# Shaping a nanobody against 3-oxoacyl-ACP reductase

The target, a 3-oxoacyl-ACP reductase sequence from Pseudomonadota: MRLKDKVAIVVGAGQSPGEGMGNGRATALTFAREGAKVLCVDHHLESAQETVAMIAVTNGIAAAFKADVTKTADIKAMVKEAQSRWGRIDVLHNNVGVSLSGGDAELLVPTFLGT

The starting nanobody: QVQLVESGGGLVQAGGSLRLSCAVSGRTSSIYLMGWFRQAPGKEREFVATIFVVPGITLYADSVKGRFTISRDTAKNMVFLQMNSLKIEDTALYYCAVHTDEVIGRPYGEEEYDYWGQGTQVTVSS

In silico complex, binder last:
Amino acid sequence: MRLKDKVAIVVGAGQSPGEGMGNGRATALTFAREGAKVLCVDHHLESAQETVAMIAVTNGIAAAFKADVTKTADIKAMVKEAQSRWGRIDVLHNNVGVSLSGGDAELLVPTFLGT
Amino acid sequence: QVQLVESGGGLVQAGGSLRLSCAVSGRTSSIYLMGWFRQAPGKEREFVATIFVVPGITLYADSVKGRFTISRDTAKNMVFLQMNSLKIEDTALYYCAVHTDEVIGRPYGEEEYDYWGQGTQVTVSS
């Protein structure tokens, strides 16, 4: 398990209705399979909760979080949530194609997936 | 601050059916899993079935797959267990349980569930 005991935030972890599995959901499932605790972030809370359920079915650990990552306040809130729940952030994966560099470097954690 | 009351247990012949109900009251807005466990005399309590409140995904123990169905009525805060093709080995005290934390990791384990009902007896006879 390449991410054992790591904490990951996956942005865009939900999925649009009527489409196959999105990259964000697939990433969250992969990270959880590799042992990470995953904060599944999406602007639609129920879509993130669906991903959490899929992770939990295989005994992965996850929580859902609603955020609009075009808003700096929401980015700060999701970082704070992961830190509050699990005490660290090791990976931030952004699948929504928006910049997270709203001028605050502490909101971006350049963590690479270990192999 | 959550109360659960099971009902619908009883005596049934093997091959028969029963439907268990669990009425959930109190602070129900924080419930993320609703499940059923059972305990036969002299045995440890074991997982039967659970439903994720969102998105409604269901999980079953291998021993009951295809025979038991868990469902819920969101308007009434109720969870049900439809038990078909009952076997003598299904005889047990059946418990309703809920998980009230948004972090979910062990939906099959009884330690994940923090509120429990008192149980309803199911006895399957030959």
């Amino acid at each position: 398990m390449r991410l054992k005991d790591k904490v990951a935030i996956v942005v865009g972890a939900g999925q649009s209705p009527g489409e196959g599995m999105g990259n964000g959901r697939a990433t969250a499932l992969t990270f959880a399979r590799e042992g990470a605790k995953v904060l599944c972030v999406d602007h639609h809370l129920e879509s993130a909760q669906e991903t959490v359920a899929m992770i939990a079915v295989t005994n992965g650990i996850a929580a859902a979080f609603k955020a609009d990552v075009t808003k700096t306040a929401d980015i700060k809130a999701m970082v704070k949530e992961a830190q509050s729940r699990w005490g660290r952030i090791d990976v931030l994966h952004n699948n929504v194609g928006v910049s997270l560099s709203g001028g605050d470097a502490e909101l971006l954690v350049p963590t690479f997936l270990g192999t | 601050q959550v109360q659960l009351v099971e009902s619908g247990g009883g005596l049934v012949q093997a091959g028969g059916s029963l439907r268990l109900s669990c009425a959930v009251s109190g602070r129900t807005s924080s419930i993320y899993l609703m499940g059923w466990f059972r305990q036969a005399p002299g045995k440890e309590r074991e997982f039967v079935a659970t439903i994720f409140v969102v998105p409604g995904i269901t999980l079953y123990a291998d021993s009951v797959k295809g025979r038991f169905t868990i469902s819920r009525d969101t308007a009434k805060n109720m969870v049900f267990l439809q038990m078909n093709s009952l076997k003598i080995e299904d005889t047990a005290l059946y418990y309703c349980a809920v998980h009230t934390d948004e972090v979910i990791g062990r939906p099959y384990g009884e330690e994940e569930y923090d509120y429990w009902g008192q149980g309803t007896q199911v006895t399957v006879s030959s």

The site spans a target helix (L45 to V57), the following loop and strand (N59 to A64), and R85 and W86 on another helix. The nanobody's CDR2 lies along the first helix, while CDR3 reaches across the strand to R85 and W86. Nanobody numbering is sequential, with no antibody scheme applied.

All structures and effects on binding here are computed estimates, not measurements. Each variant is compared with its parent, the best design up to that point.

## 1. V103F

It would seem that V103F lowers predicted affinity. The CDR3 valine packs against the target's R85 and W86, whereas the phenylalanine variant has no reliable pose. A ring may be too bulky here.

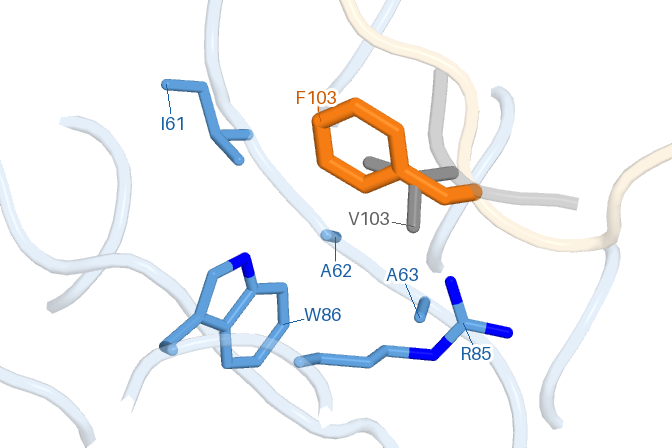
V103F near target R85 and W86, with the old side chain gray, the new one orange and target residues blue. Dashes in these pictures mark polar contacts in a single prediction; the text goes by what most predictions agree on, which may be fewer bonds.

## 2. F52L and L59Y

Probably, F52L with L59Y leaves the binder holding on much less tightly in the model. In CDR2, F52 covers target A53, A56 and V57, and L59 also meets V57. Trading a ring away at one position and adding one at the other leaves the placement uncertain, and either could be responsible.

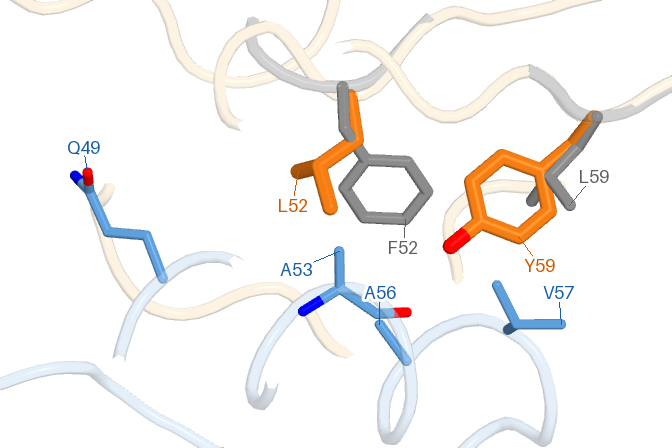
F52L and L59Y, laid onto the parent's pose, near target A53, A56 and V57.

## 3. L59W

If we introduce L59W, we see looser predicted binding. Leucine's contact with target V57 gives way to an unsettled pose, so extra hydrophobic surface does not appear to help here.

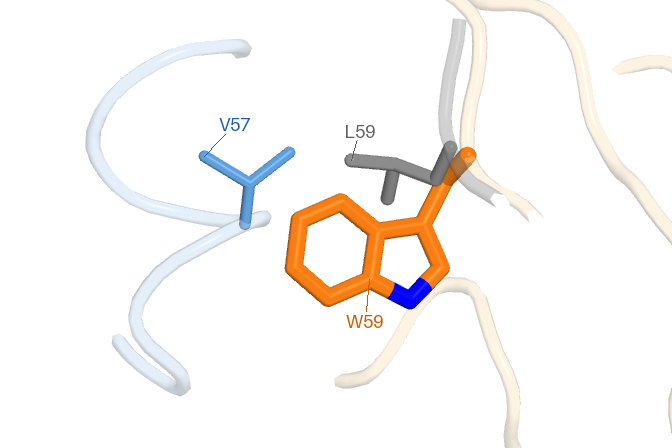
L59W beside target V57.

## 4. V54P

V54P would seem to reduce modelled affinity. Valine rests against target E46 and Q49, but the proline variant cannot be placed with confidence. Proline restricts the backbone, and putting it beside the binder's P55 may distort CDR2.

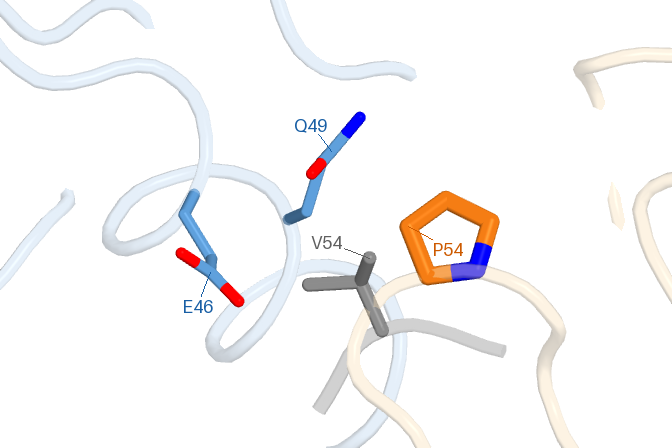
V54P beside target E46 and Q49.

## 5. Y32K and V54I

Probably, Y32K with V54I makes predicted binding much tighter. CDR1 position 32 only grazes target Q49, before and after. Isoleucine meets target E46 and Q49 as valine did, perhaps covering their side-chain carbons better, while lysine could complement the helix's acidic residues. The contacts do not reveal which matters. Both substitutions enter the parent.

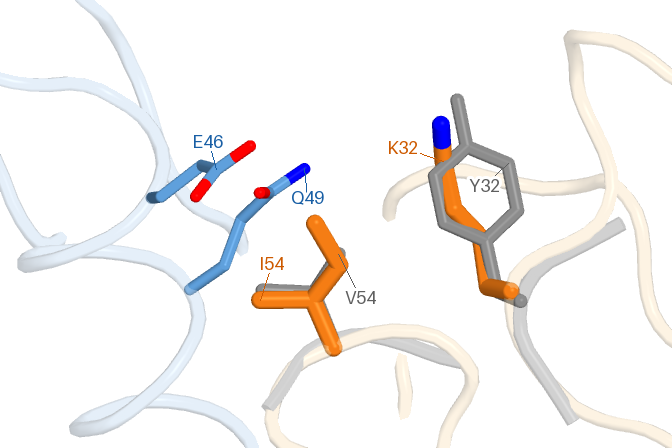
Y32K and V54I near target E46 and Q49.

## 6. F52Y and I54L

With F52Y and I54L, we see far looser predicted binding. The parent's packing along the target helix gives way to an unreliable pose. Tyrosine brings a hydroxyl to a nonpolar patch and leucine moves a branch point, and either might spoil the fit.

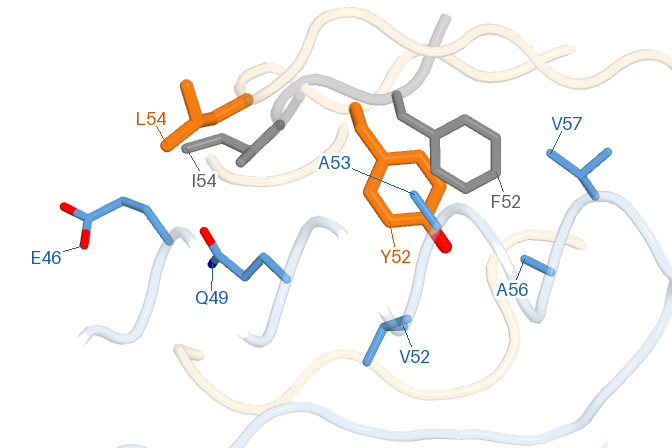
F52Y and I54L along the target helix from E46 to V57.

## 7. L59I

It would seem that L59I leaves computed affinity lower. Both isomers pack against target V57, so the contacts do not explain the drop.

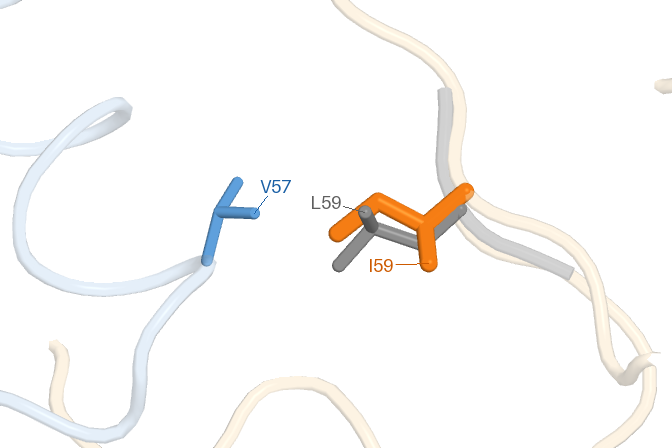
L59I beside target V57.

## 8. E102I and V103K

E102I with V103K probably weakens modelled binding greatly. In this parent, E102 only skims target A62 to A64 and R85, while V103 packs against R85 and W86. The variant has no dependable pose. Removing an acid and adding a base beside an arginine could be unfavorable, though the effects are not separated.

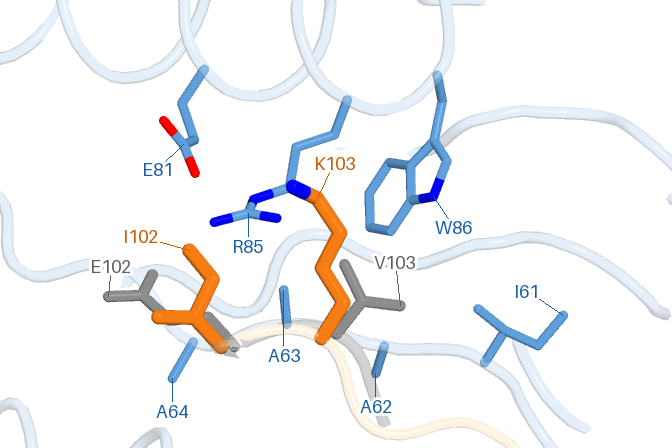
E102I and V103K, laid onto the parent's pose, near target A62 to A64, R85 and W86.

## 9. F52T and G105Y

Introduce F52T and G105Y, and predicted binding is much looser, with no settled placement. Threonine offers less cover for target A53, A56 and V57. Tyrosine adds bulk where the CDR3 glycine brushes target A56 and N59 to I61. Either could cause the loss.

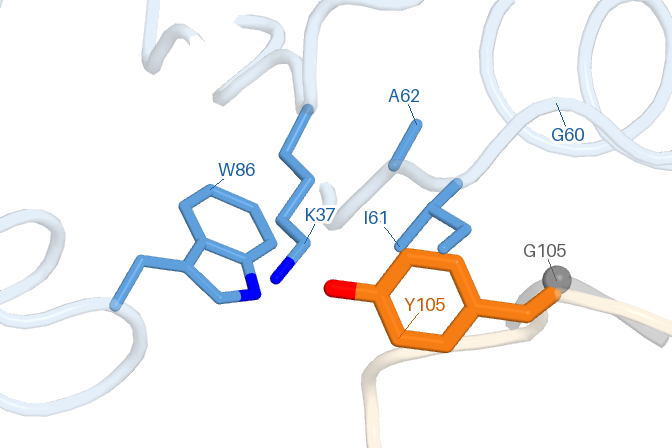
G105Y, laid onto the parent's pose, near target K37, G60 and I61.

## 10. F52W

F52W would seem to cut predicted affinity sharply. Tryptophan is still aromatic, yet phenylalanine's seat on target A53, A56 and V57 is not reliably reproduced. The patch may be selective about ring size and shape.

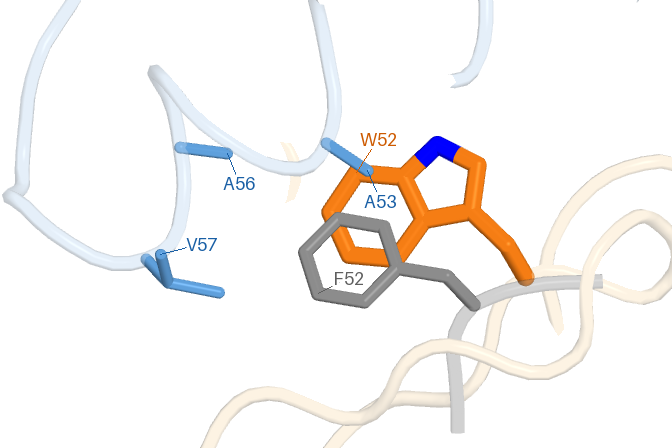
F52W over target A53, A56 and V57.

## 11. G105W

Probably, G105W leaves the binder far less tightly bound in the model, and its pose is uncertain. Glycine makes only light contact with the target's N59 to I61 stretch, but that need not mean spare room. Its small size or backbone freedom may be what counts.

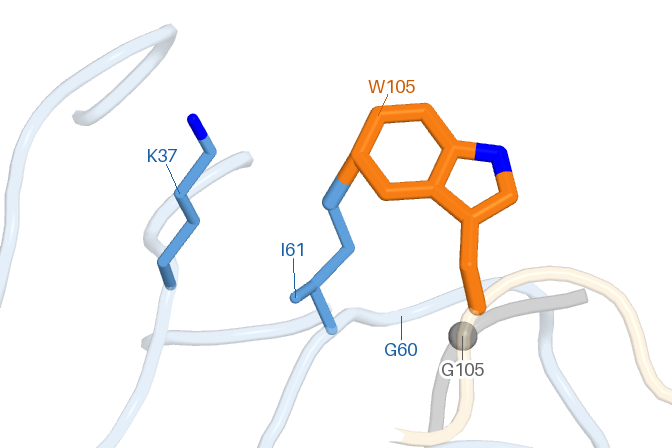
G105W near target K37, G60 and I61.

## 12. F52G

If we introduce F52G, we see much weaker predicted binding and no trustworthy pose. Glycine removes the side chain that covered target A53, A56 and V57. Together with F52W, this suggests the position needs a ring of about phenylalanine's size.

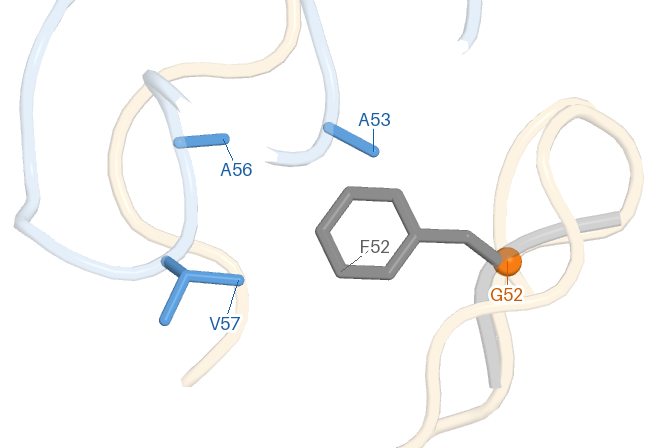
F52G, laid onto the parent's pose, by target A53, A56 and V57.

## 13. I57S and D101A

It would seem that I57S with D101A lowers modelled affinity greatly. The binder's I57 only grazes target A53 and V57, while D101 forms a salt bridge with target R85 in this parent. Losing that charge pair is a plausible reason for the unsettled pose, but the serine could contribute too.

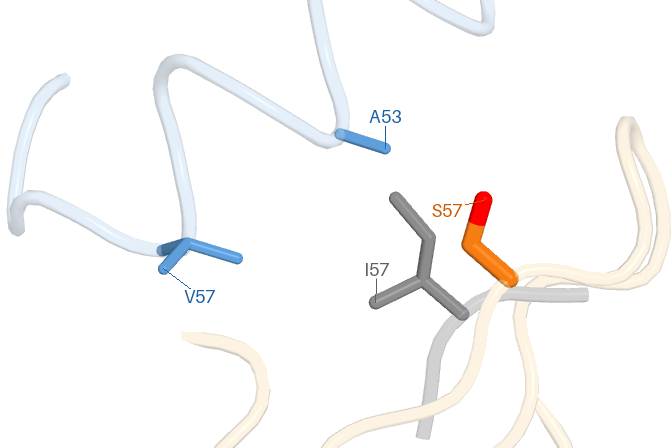
I57S near target A53 and V57.

## 14. E102Y

E102Y probably leaves predicted binding much weaker. Tyrosine packs against target R85, which the glutamate only skims, but the binder's P55 loses its contact with target A53. The ring may nudge CDR2 away from the helix, and it also removes a negative charge near the arginine.

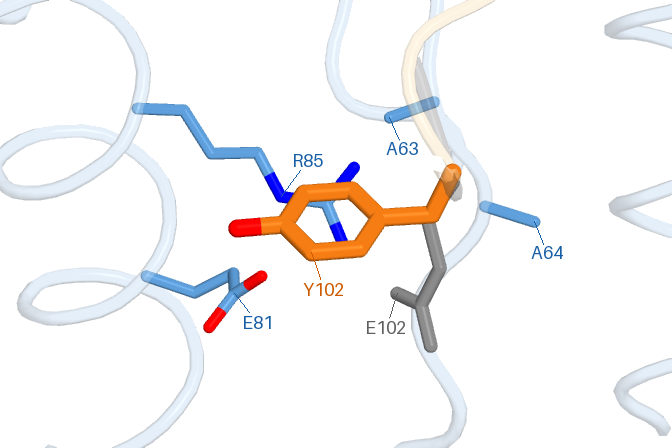
E102Y near target A63, A64, E81 and R85.

## 15. Y108A

With Y108A, we see tighter predicted binding. The CDR3 tyrosine donates a hydrogen bond to the backbone of target V57, while alanine makes no lasting contact. Elsewhere, the binder's E102 gains a hydrogen bond to target Q49, and V103 gains packing against target A63. Removing the ring may let CDR3 settle better. Y108A is carried forward.

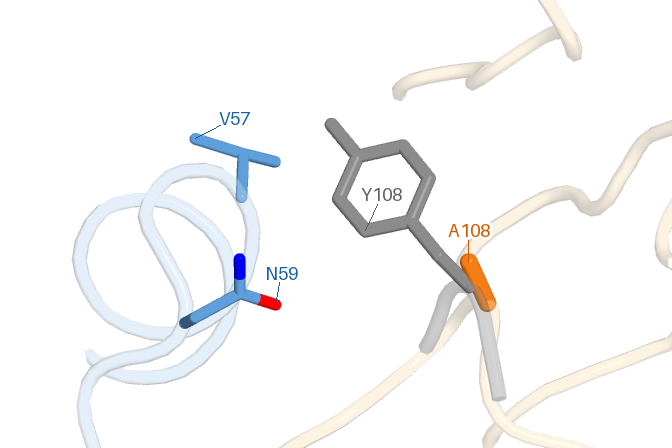
Y108A near target V57 and N59.

## 16. I104Y and G105E

I104Y with G105E would seem to leave computed affinity far lower. I104 packs against target V52 and A56, and its backbone hydrogen-bonds to that of target A62. The variant cannot be placed reliably. Tyrosine may overfill this spot, or glutamate may disturb the loop where glycine fitted.

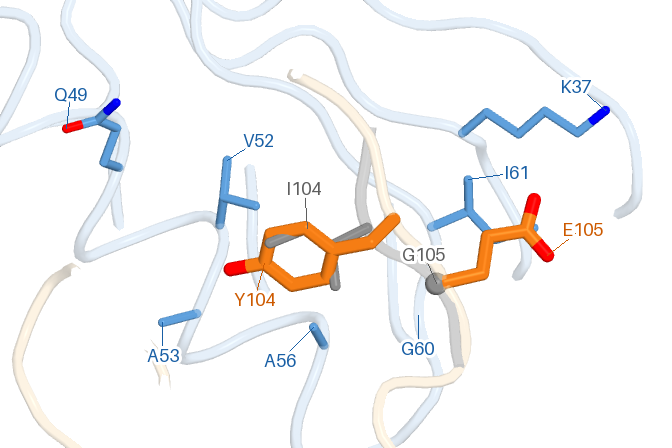
I104Y and G105E, laid onto the parent's pose, near target V52, A56, G60 and I61.

## 17. I54T and I104L

Probably, I54T with I104L makes modelled binding much looser. Threonine still meets target E46 and Q49, and leucine keeps the contacts with target V52, A56 and A62. However, the binder's P55 loses target A53, and V103 loses target A63. Added polarity at 54 or altered branching at 104 may shift both loops.

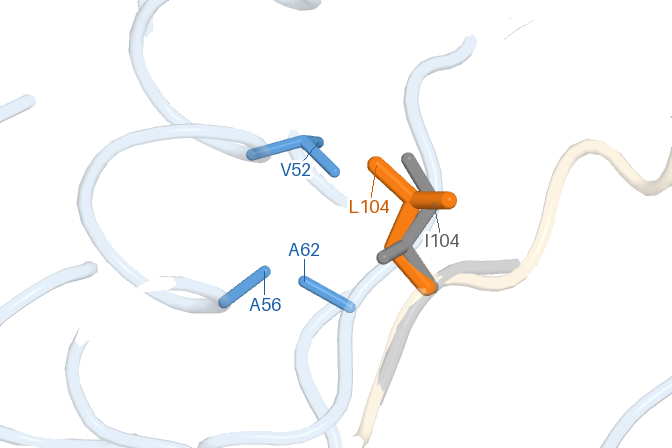
I104L near target V52, A56 and A62.

## What this target wants

The best design carries Y32K, V54I and Y108A. It is predicted to bind much more tightly than the starting nanobody, with a confidently modelled interface.

Its sequence: QVQLVESGGGLVQAGGSLRLSCAVSGRTSSIKLMGWFRQAPGKEREFVATIFVIPGITLYADSVKGRFTISRDTAKNMVFLQMNSLKIEDTALYYCAVHTDEVIGRPAGEEEYDYWGQGTQVTVSS

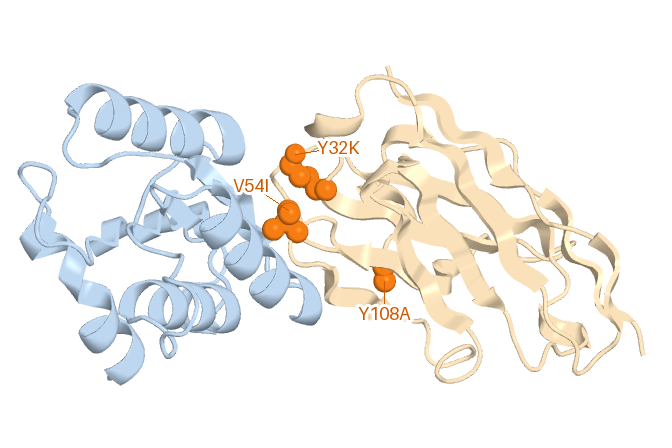
The final complex, with the target pale blue, the binder pale orange and the side chains changed from the start as orange spheres.

On the target helix, the predictions favor closely fitted nonpolar side chains from CDR2: phenylalanine at 52 over A53, A56 and V57, isoleucine at 54 against E46 and Q49, and proline at 55 against E50 and A53. Isoleucine 54 shares its credit with lysine 32. Leucine at 59 fares better than isoleucine or tryptophan, although it is not among the final design's main contacts.

In CDR3, they favor acidic residues followed by compact hydrophobic ones. D101 pairs with target R85, and E102 hydrogen-bonds to target Q49. V103 meets target A63, R85 and W86. I104 packs against target V52 and A56 while bonding to the backbone of A62, and P107 also rests on target A56. Small residues are preferred at 105 (glycine) and 108 (alanine), even at the cost of Y108's hydrogen bond.

The predictions argue against larger rings at binder positions 52, 59, 102, 103 and 105, stripping the side chain from 52, and proline at 54. Removing negative charge near target R85 also looks risky, though that change never comes without another difference that could explain the loss.